# Fitting a minibinder to a dirigent protein

A tryptophan on one strand of the target, a dirigent protein, is the landmark of this binding site. A proline follows it, and nearby loops offer a mix of charged and oily side chains. The binder has 67 residues and meets this surface with two helices and their adjoining loops.

Target sequence: MASFEAQTLFILFFTLFFIKINGEFSRQSINMSTKRMEKITRLHFYFHDIVDGKHTTAMQIIRLPNKTATSFGTTFMVDDLLTEKPKPTSKLVGRAQGIYAFASQIDFGLLMVMNCSFSEGIYNGSAISIGRNAVLDTVREMPIVGGSGIFRFARGYALAKTVWPNKNGDAIVEYNVTVVHL

Starting binder: MDEEKLTPDARRKYRLLLAFEEKQDEFYAKHGFDTPEFAHLQPEDLTPDQAAEFLAALAEFRRKVDA

All structures and binding effects here are inferred by computation, not observed in experiments. Each step is compared with the baseline, the best design so far, and its changes carry forward only if they improve on it. Target residues are always marked as such; all others belong to the binder.

## The N-terminal loop, first helix and connecting loop

Step 1. Do Glu3Ile and Ala39Glu improve the binder's affinity?

Result: Yes, predicted affinity improves, and both changes enter the baseline. Position 3, in the N-terminal loop, grazes target Ala69 before and after. In the loop connecting the helices, Ala39 makes backbone hydrogen bonds to target Asn166 and Asn168, whereas Glu39 only brushes them and target Asp170. These contacts do not explain the gain.

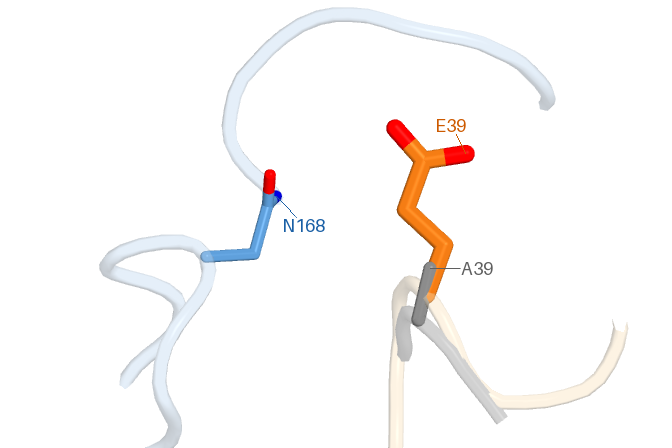
Ala39Glu, with the old side chain in gray, the new one in orange and target Asn168 in blue. Throughout, dashed lines are the polar contacts of just the one model drawn; a bond that most other predictions lack is treated as absent in the text.

Step 2. Is Tyr14Pro likely to make the binder stickier?

Result: No, predicted binding is about unchanged. Tyr14, in the first helix, rests against target Ala69 and Phe108, while proline meets target Phe108 and Leu136. Met1 loses its contacts, but Ile3 and Lys13 gain some. Proline usually strains a helix, so this rearrangement may offset a cost.

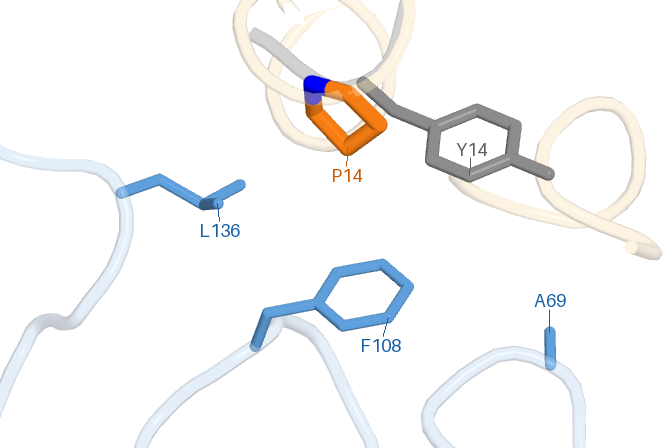
Tyr14Pro beside target Ala69, Phe108 and Leu136.

Step 3. Are Gln24Tyr and Leu46Tyr bad news for binding?

Result: Yes, the prediction is very bad news. In the baseline, Gln24 of the first helix lies against target Lys167, and Leu46 of the connecting loop against target Trp164, the landmark tryptophan. The variant cannot be placed reliably on the target. One or both rings may be too bulky.

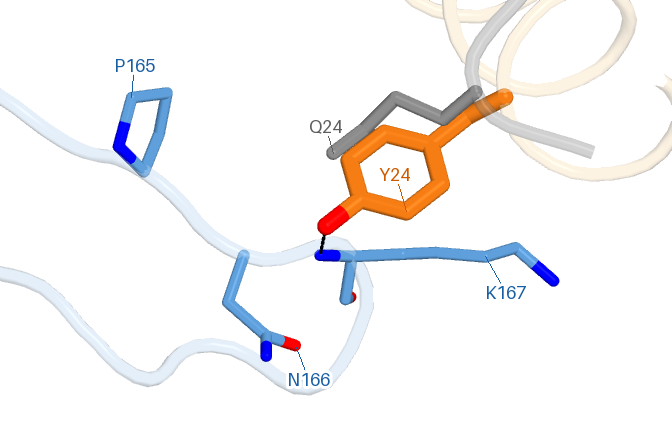
Gln24Tyr with target Pro165, Asn166 and Lys167.

Step 4. Is the variant with Lys5Asn and His40Asn better than the baseline, worse, or the same?

Result: Worse, by prediction. Position 5 makes only glancing contact either way. His40, in the connecting loop, fits against target Ile50 and Asp170 and hydrogen-bonds to target Asn168, Asp170 and the Asp52 backbone. Asparagine keeps the bonds to the aspartates but loses the rest. That loss is the likelier cause, despite new contacts from Glu39.

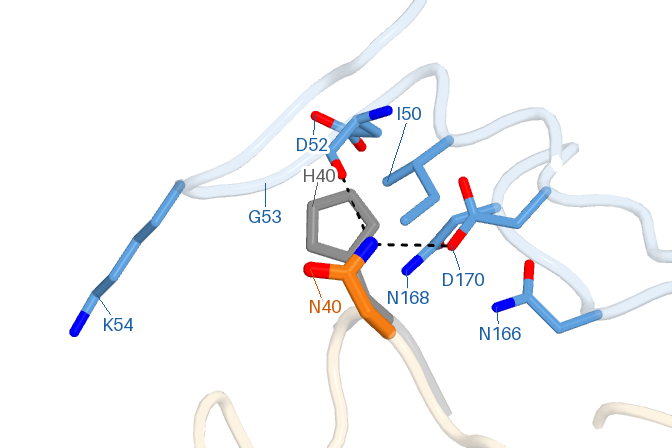
His40Asn among target Ile50, Asp52, Asn168 and Asp170.

## Both helices and their neighboring loops

Step 5. Do Glu44Ile and Phe54Glu improve affinity?

Result: No, predicted affinity drops sharply. Loop residue Glu44 normally touches target Pro88, and Phe54 of the second helix covers target Trp164 and Pro165. No dependable binding arrangement emerges for the variant. Burying a charge against those nonpolar rings is probably costly, though the two changes are not separated here.

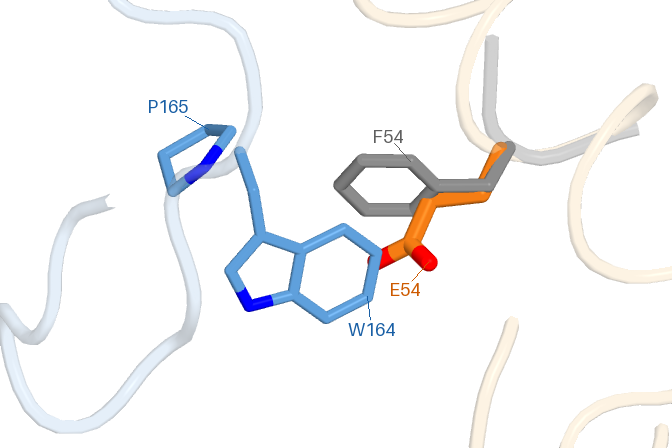
Phe54Glu near target Trp164 and Pro165, with the variant overlaid on the earlier design's pose.

Step 6. Are Tyr28Gln and Glu44Asp likely to make the binder stickier?

Result: No, it is predicted to be less sticky. In the first helix, Gln28 still lies along target Lys167 but lacks the tyrosine's hydrogen bond to its backbone. Position 44 shifts from target Pro88 to target Lys87, and Met1 leaves target Lys67. Glutamine's shorter reach may be part of the cost.

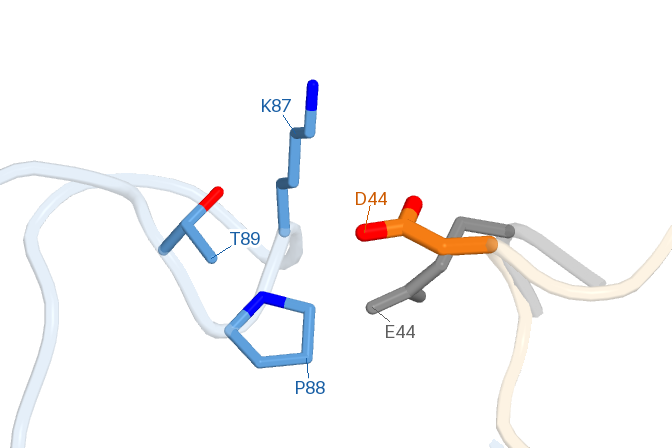
Glu44Asp beside target Lys87, Pro88 and Thr89.

Step 7. Are Ala10Gly and Asp66Asn bad news for binding?

Result: No, the prediction is neither good nor bad. Without its methyl group, position 10 in the first helix loosens against target Asp107 and Phe108. In possible compensation, Thr7 gains a hydrogen bond to the backbone of target Ile106, and Lys13 settles on target Phe108. In the second helix, Asn66 preserves the hydrogen bond to target Thr138.

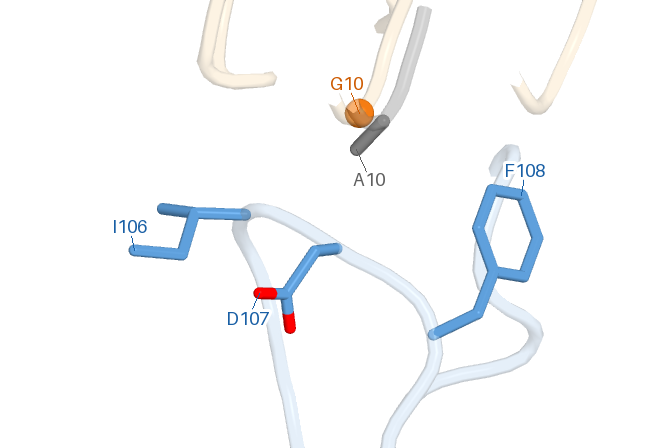
Ala10Gly with target Ile106, Asp107 and Phe108.

Step 8. Is the Lys5Thr variant better, worse, or the same?

Result: About the same in predicted binding. Either side chain merely skims target Gln105 and Ile106, and Met1 loses its contact with target Ala69. This loop position seems to gain little from a positive charge.

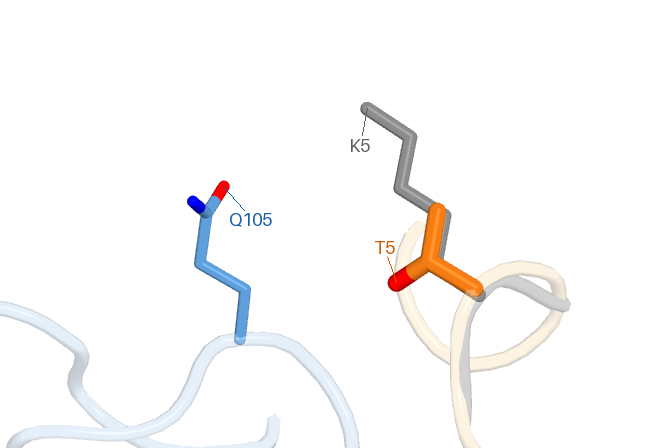
Lys5Thr near target Gln105.

Step 9. Does His40Tyr improve affinity?

Result: No, computed affinity falls steeply. The histidine's network with target Ile50, Asp52, Asn168 and Asp170 gives way to a complex too uncertain to interpret. Since the smaller asparagine also fares poorly, this pocket probably suits a compact ring with hydrogen-bonding nitrogens.

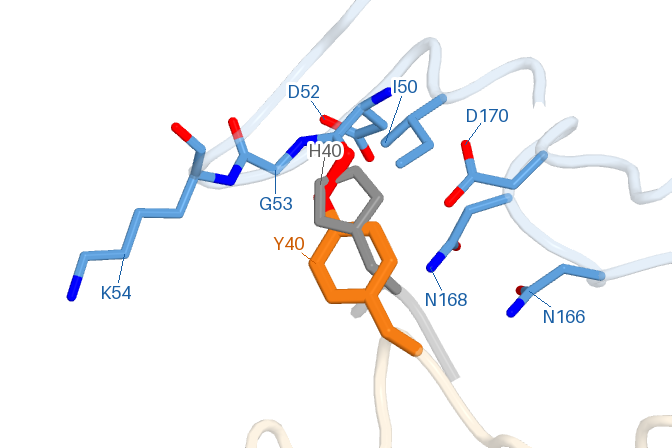
His40Tyr among target Ile50, Asp52, Asn168 and Asp170.

Step 10. Is Gln42Asp likely to make the binder stickier?

Result: No, it is expected to be far less sticky. Gln42, in the connecting loop, lightly touches a patch that includes target Asp170, while aspartate grazes only target Pro88 and Trp164. Tyr14, Tyr28 and His40 each lose an interaction, although Glu44 gains a salt bridge to target Lys87. Repulsion from target Asp170 may be unsettling the fit.

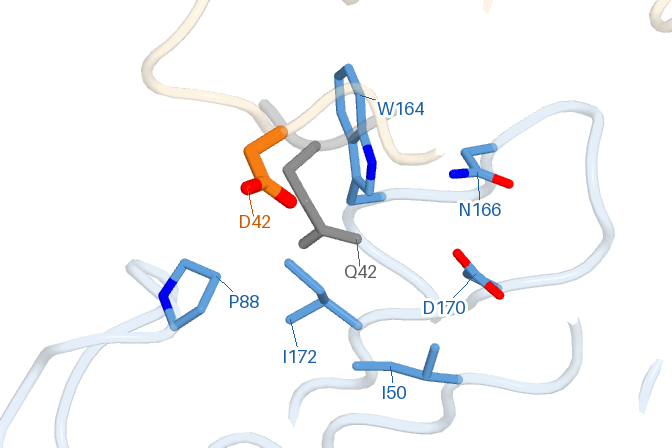
Gln42Asp with target Pro88, Trp164, Asp170 and Ile172.

Step 11. Are Phe54Gly and Arg62Leu bad news for binding?

Result: Yes, predicted binding is much weaker, and the binder finds no convincing placement. Glycine removes the ring that covers target Trp164 and Pro165. Further along the second helix, Arg62 touches target Thr138 and Lys161 and hydrogen-bonds to the backbone of target Thr162. Leucine removes a like charge near that lysine, but its side chain cannot make the bond. Either loss could matter.

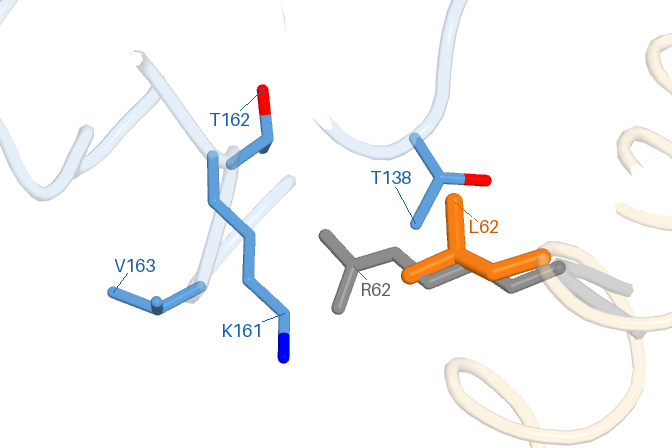
Arg62Leu beside target Thr138, Lys161, Thr162 and Val163.

Step 12. Is the Leu16Ala variant better, worse, or the same?

Result: Far better, by prediction, and it becomes the baseline. Neither residue at this first-helix position has lasting contact with the target. Elsewhere, His40 gains a hydrogen bond to the backbone of target Lys54, and Val65 meets target Asp137. The effect appears indirect: small, helix-friendly alanine may let the binder settle differently.

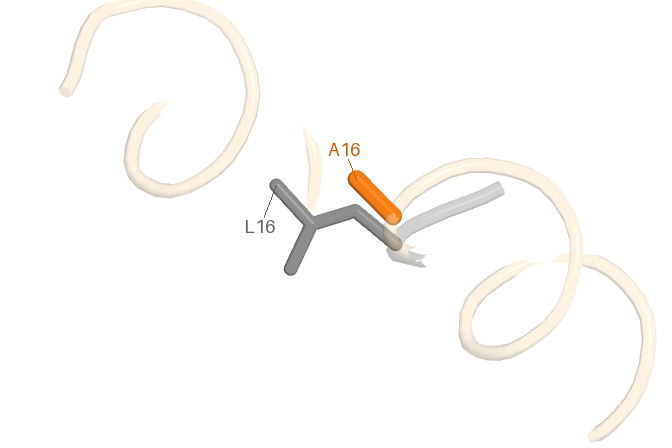
Leu16Ala, with no target residue near enough to be drawn.

## Around the target's tryptophan and out to the rim

Step 13. Do Glu39Ala and Phe54Tyr improve affinity?

Result: No, modelled affinity drops. Tyr54 stays on target Trp164 but trades packing on target Pro165 for a hydrogen bond to its backbone. The Ala39 backbone bonds to target Asn168, and Tyr28 to target Asn166. His40, however, loses its packing on target Ile50 and Asp170 and its bond to target Lys54, which may outweigh those gains.

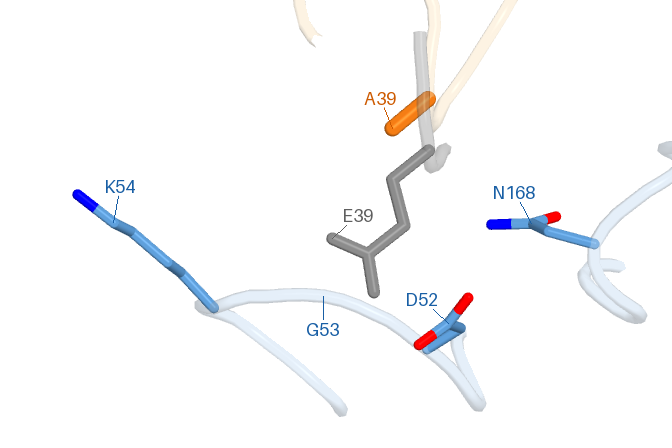
Glu39Ala with target Asp52, Gly53, Lys54 and Asn168.

Step 14. Is Gln42Val likely to make the binder stickier?

Result: No, the prediction hardly moves. Valine keeps the light contact with target Pro88 and Trp164 and drops that with target Ile172. Glutamine's amide appears dispensable.

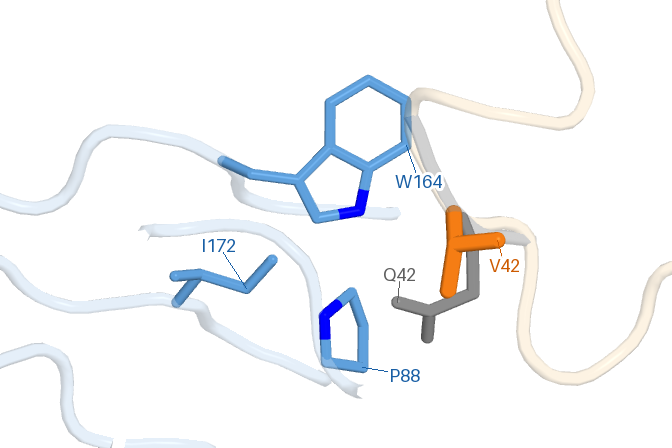
Gln42Val near target Pro88, Trp164 and Ile172.

Step 15. Are Glu4Lys and Ala10Gly bad news for binding?

Result: No, the prediction is good news, and both join the baseline. Gly10 again loosens against target Asp107 and Phe108, while Thr7 and Lys13 make the same gains as in step 7. Leu17 and Val65 lose contacts. Loop position 4 has no persistent partner with either charge. Lysine might suit the site's aspartates from a distance, but the baseline has also changed since step 7, so neither change can take the credit.

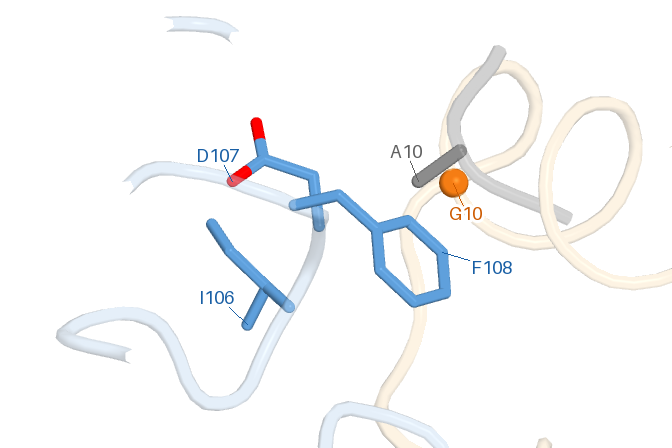
Ala10Gly beside target Ile106, Asp107 and Phe108.

Step 16. Is the variant with Glu39Gly and Leu58Val better, worse, or the same?

Result: Far worse in predicted binding. Val58, in the second helix, retains leucine's contact with target Pro165, but Gly39 loses glutamate's light touch on the target loops. His40 gives up hydrogen bonds to target Asp52 and Asn168, and Tyr28 its bond to target Lys167, although Gln24 gains contacts. Glycine may leave the loop too flexible, and valine, a poor helix former, may contribute.

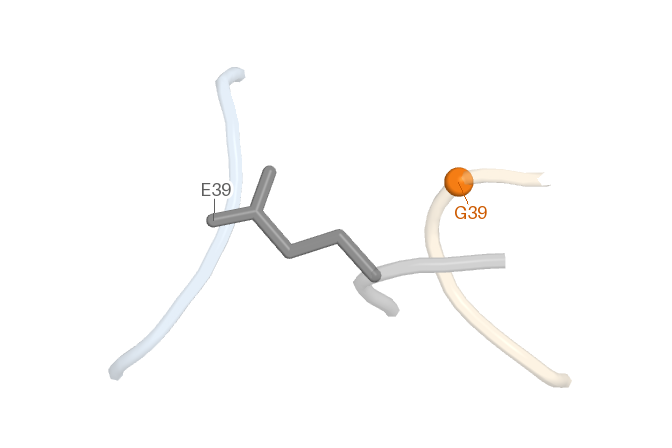
Glu39Gly, with the old binder overlaid on the new pose and no target residue close enough to draw.

Step 17. Does Gln42Thr improve affinity?

Result: No, predicted affinity is steady. Of glutamine's faint contacts with target Ile50, Pro88, Trp164 and Ile172, threonine keeps only the tryptophan. Glu44 gains a salt bridge to target Lys87. With valine and threonine both tolerated, aspartate's trouble here probably comes from charge more than size.

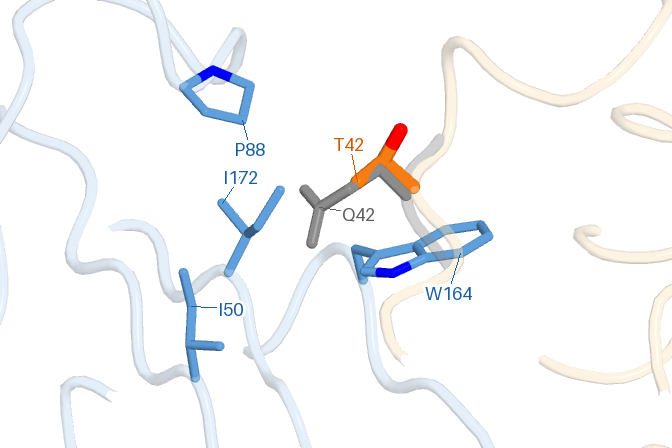
Gln42Thr with target Ile50, Pro88, Trp164 and Ile172.

Step 18. Is Glu39Asp likely to make the binder stickier?

Result: No, it is predicted to be less sticky. Where glutamate only skims the surface, aspartate hydrogen-bonds to the backbone of target Lys54. Meanwhile, His40 loses its bond to target Asn168 and its packing on target Asp170, and Pro43 leaves target Ile172. The shorter side chain may pull the loop out of position.

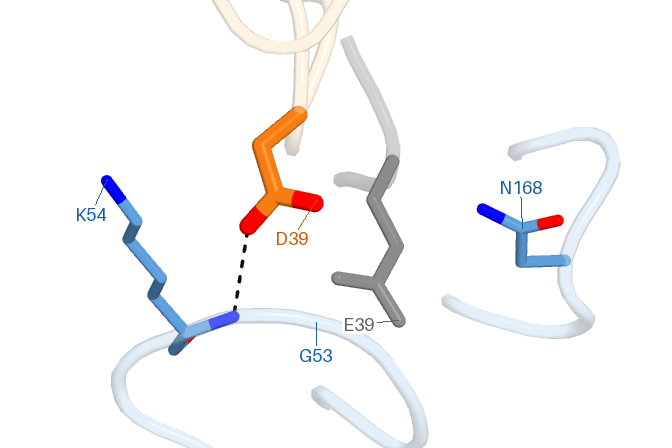
Glu39Asp beside target Gly53, Lys54 and Asn168.

## The whole interface

The best design is that of step 15, which carries Glu3Ile, Glu4Lys, Ala10Gly, Leu16Ala and Ala39Glu. It is predicted to bind far better than the starting binder.

Final binder: MDIKKLTPDGRRKYRALLAFEEKQDEFYAKHGFDTPEFEHLQPEDLTPDQAAEFLAALAEFRRKVDA

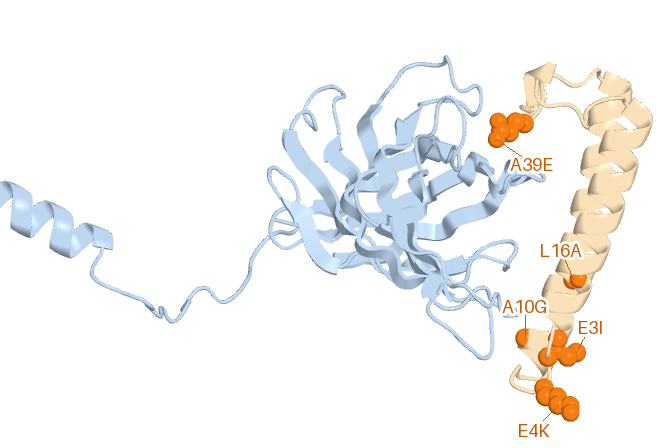
The final complex, with the target in pale blue, the binder in pale orange and side chains that differ from the start as orange spheres.

What does this target want? The predictions favor a nonpolar cover over target Trp164 and Pro165, supplied by Phe20, Leu41, Pro43, Leu46, Phe54 and Leu58. Around it, they favor keeping the long hydrogen-bonding side chains of Gln24, Tyr28 and Arg62. This advice rests on modelled contacts and paired changes.

The evidence is more direct in the connecting loop, where the predictions favor histidine at 40, glutamate at 39 and an uncharged residue at 42. Away from the contact surface, they strongly favor alanine over leucine at 16.

They argue against aspartate at 39 or 42, against resizing His40, and, less certainly, against charging or removing the Phe54 ring or placing tyrosines at both 24 and 46. In these models, a new hydrogen bond is a poor trade whenever His40 loosens its hold.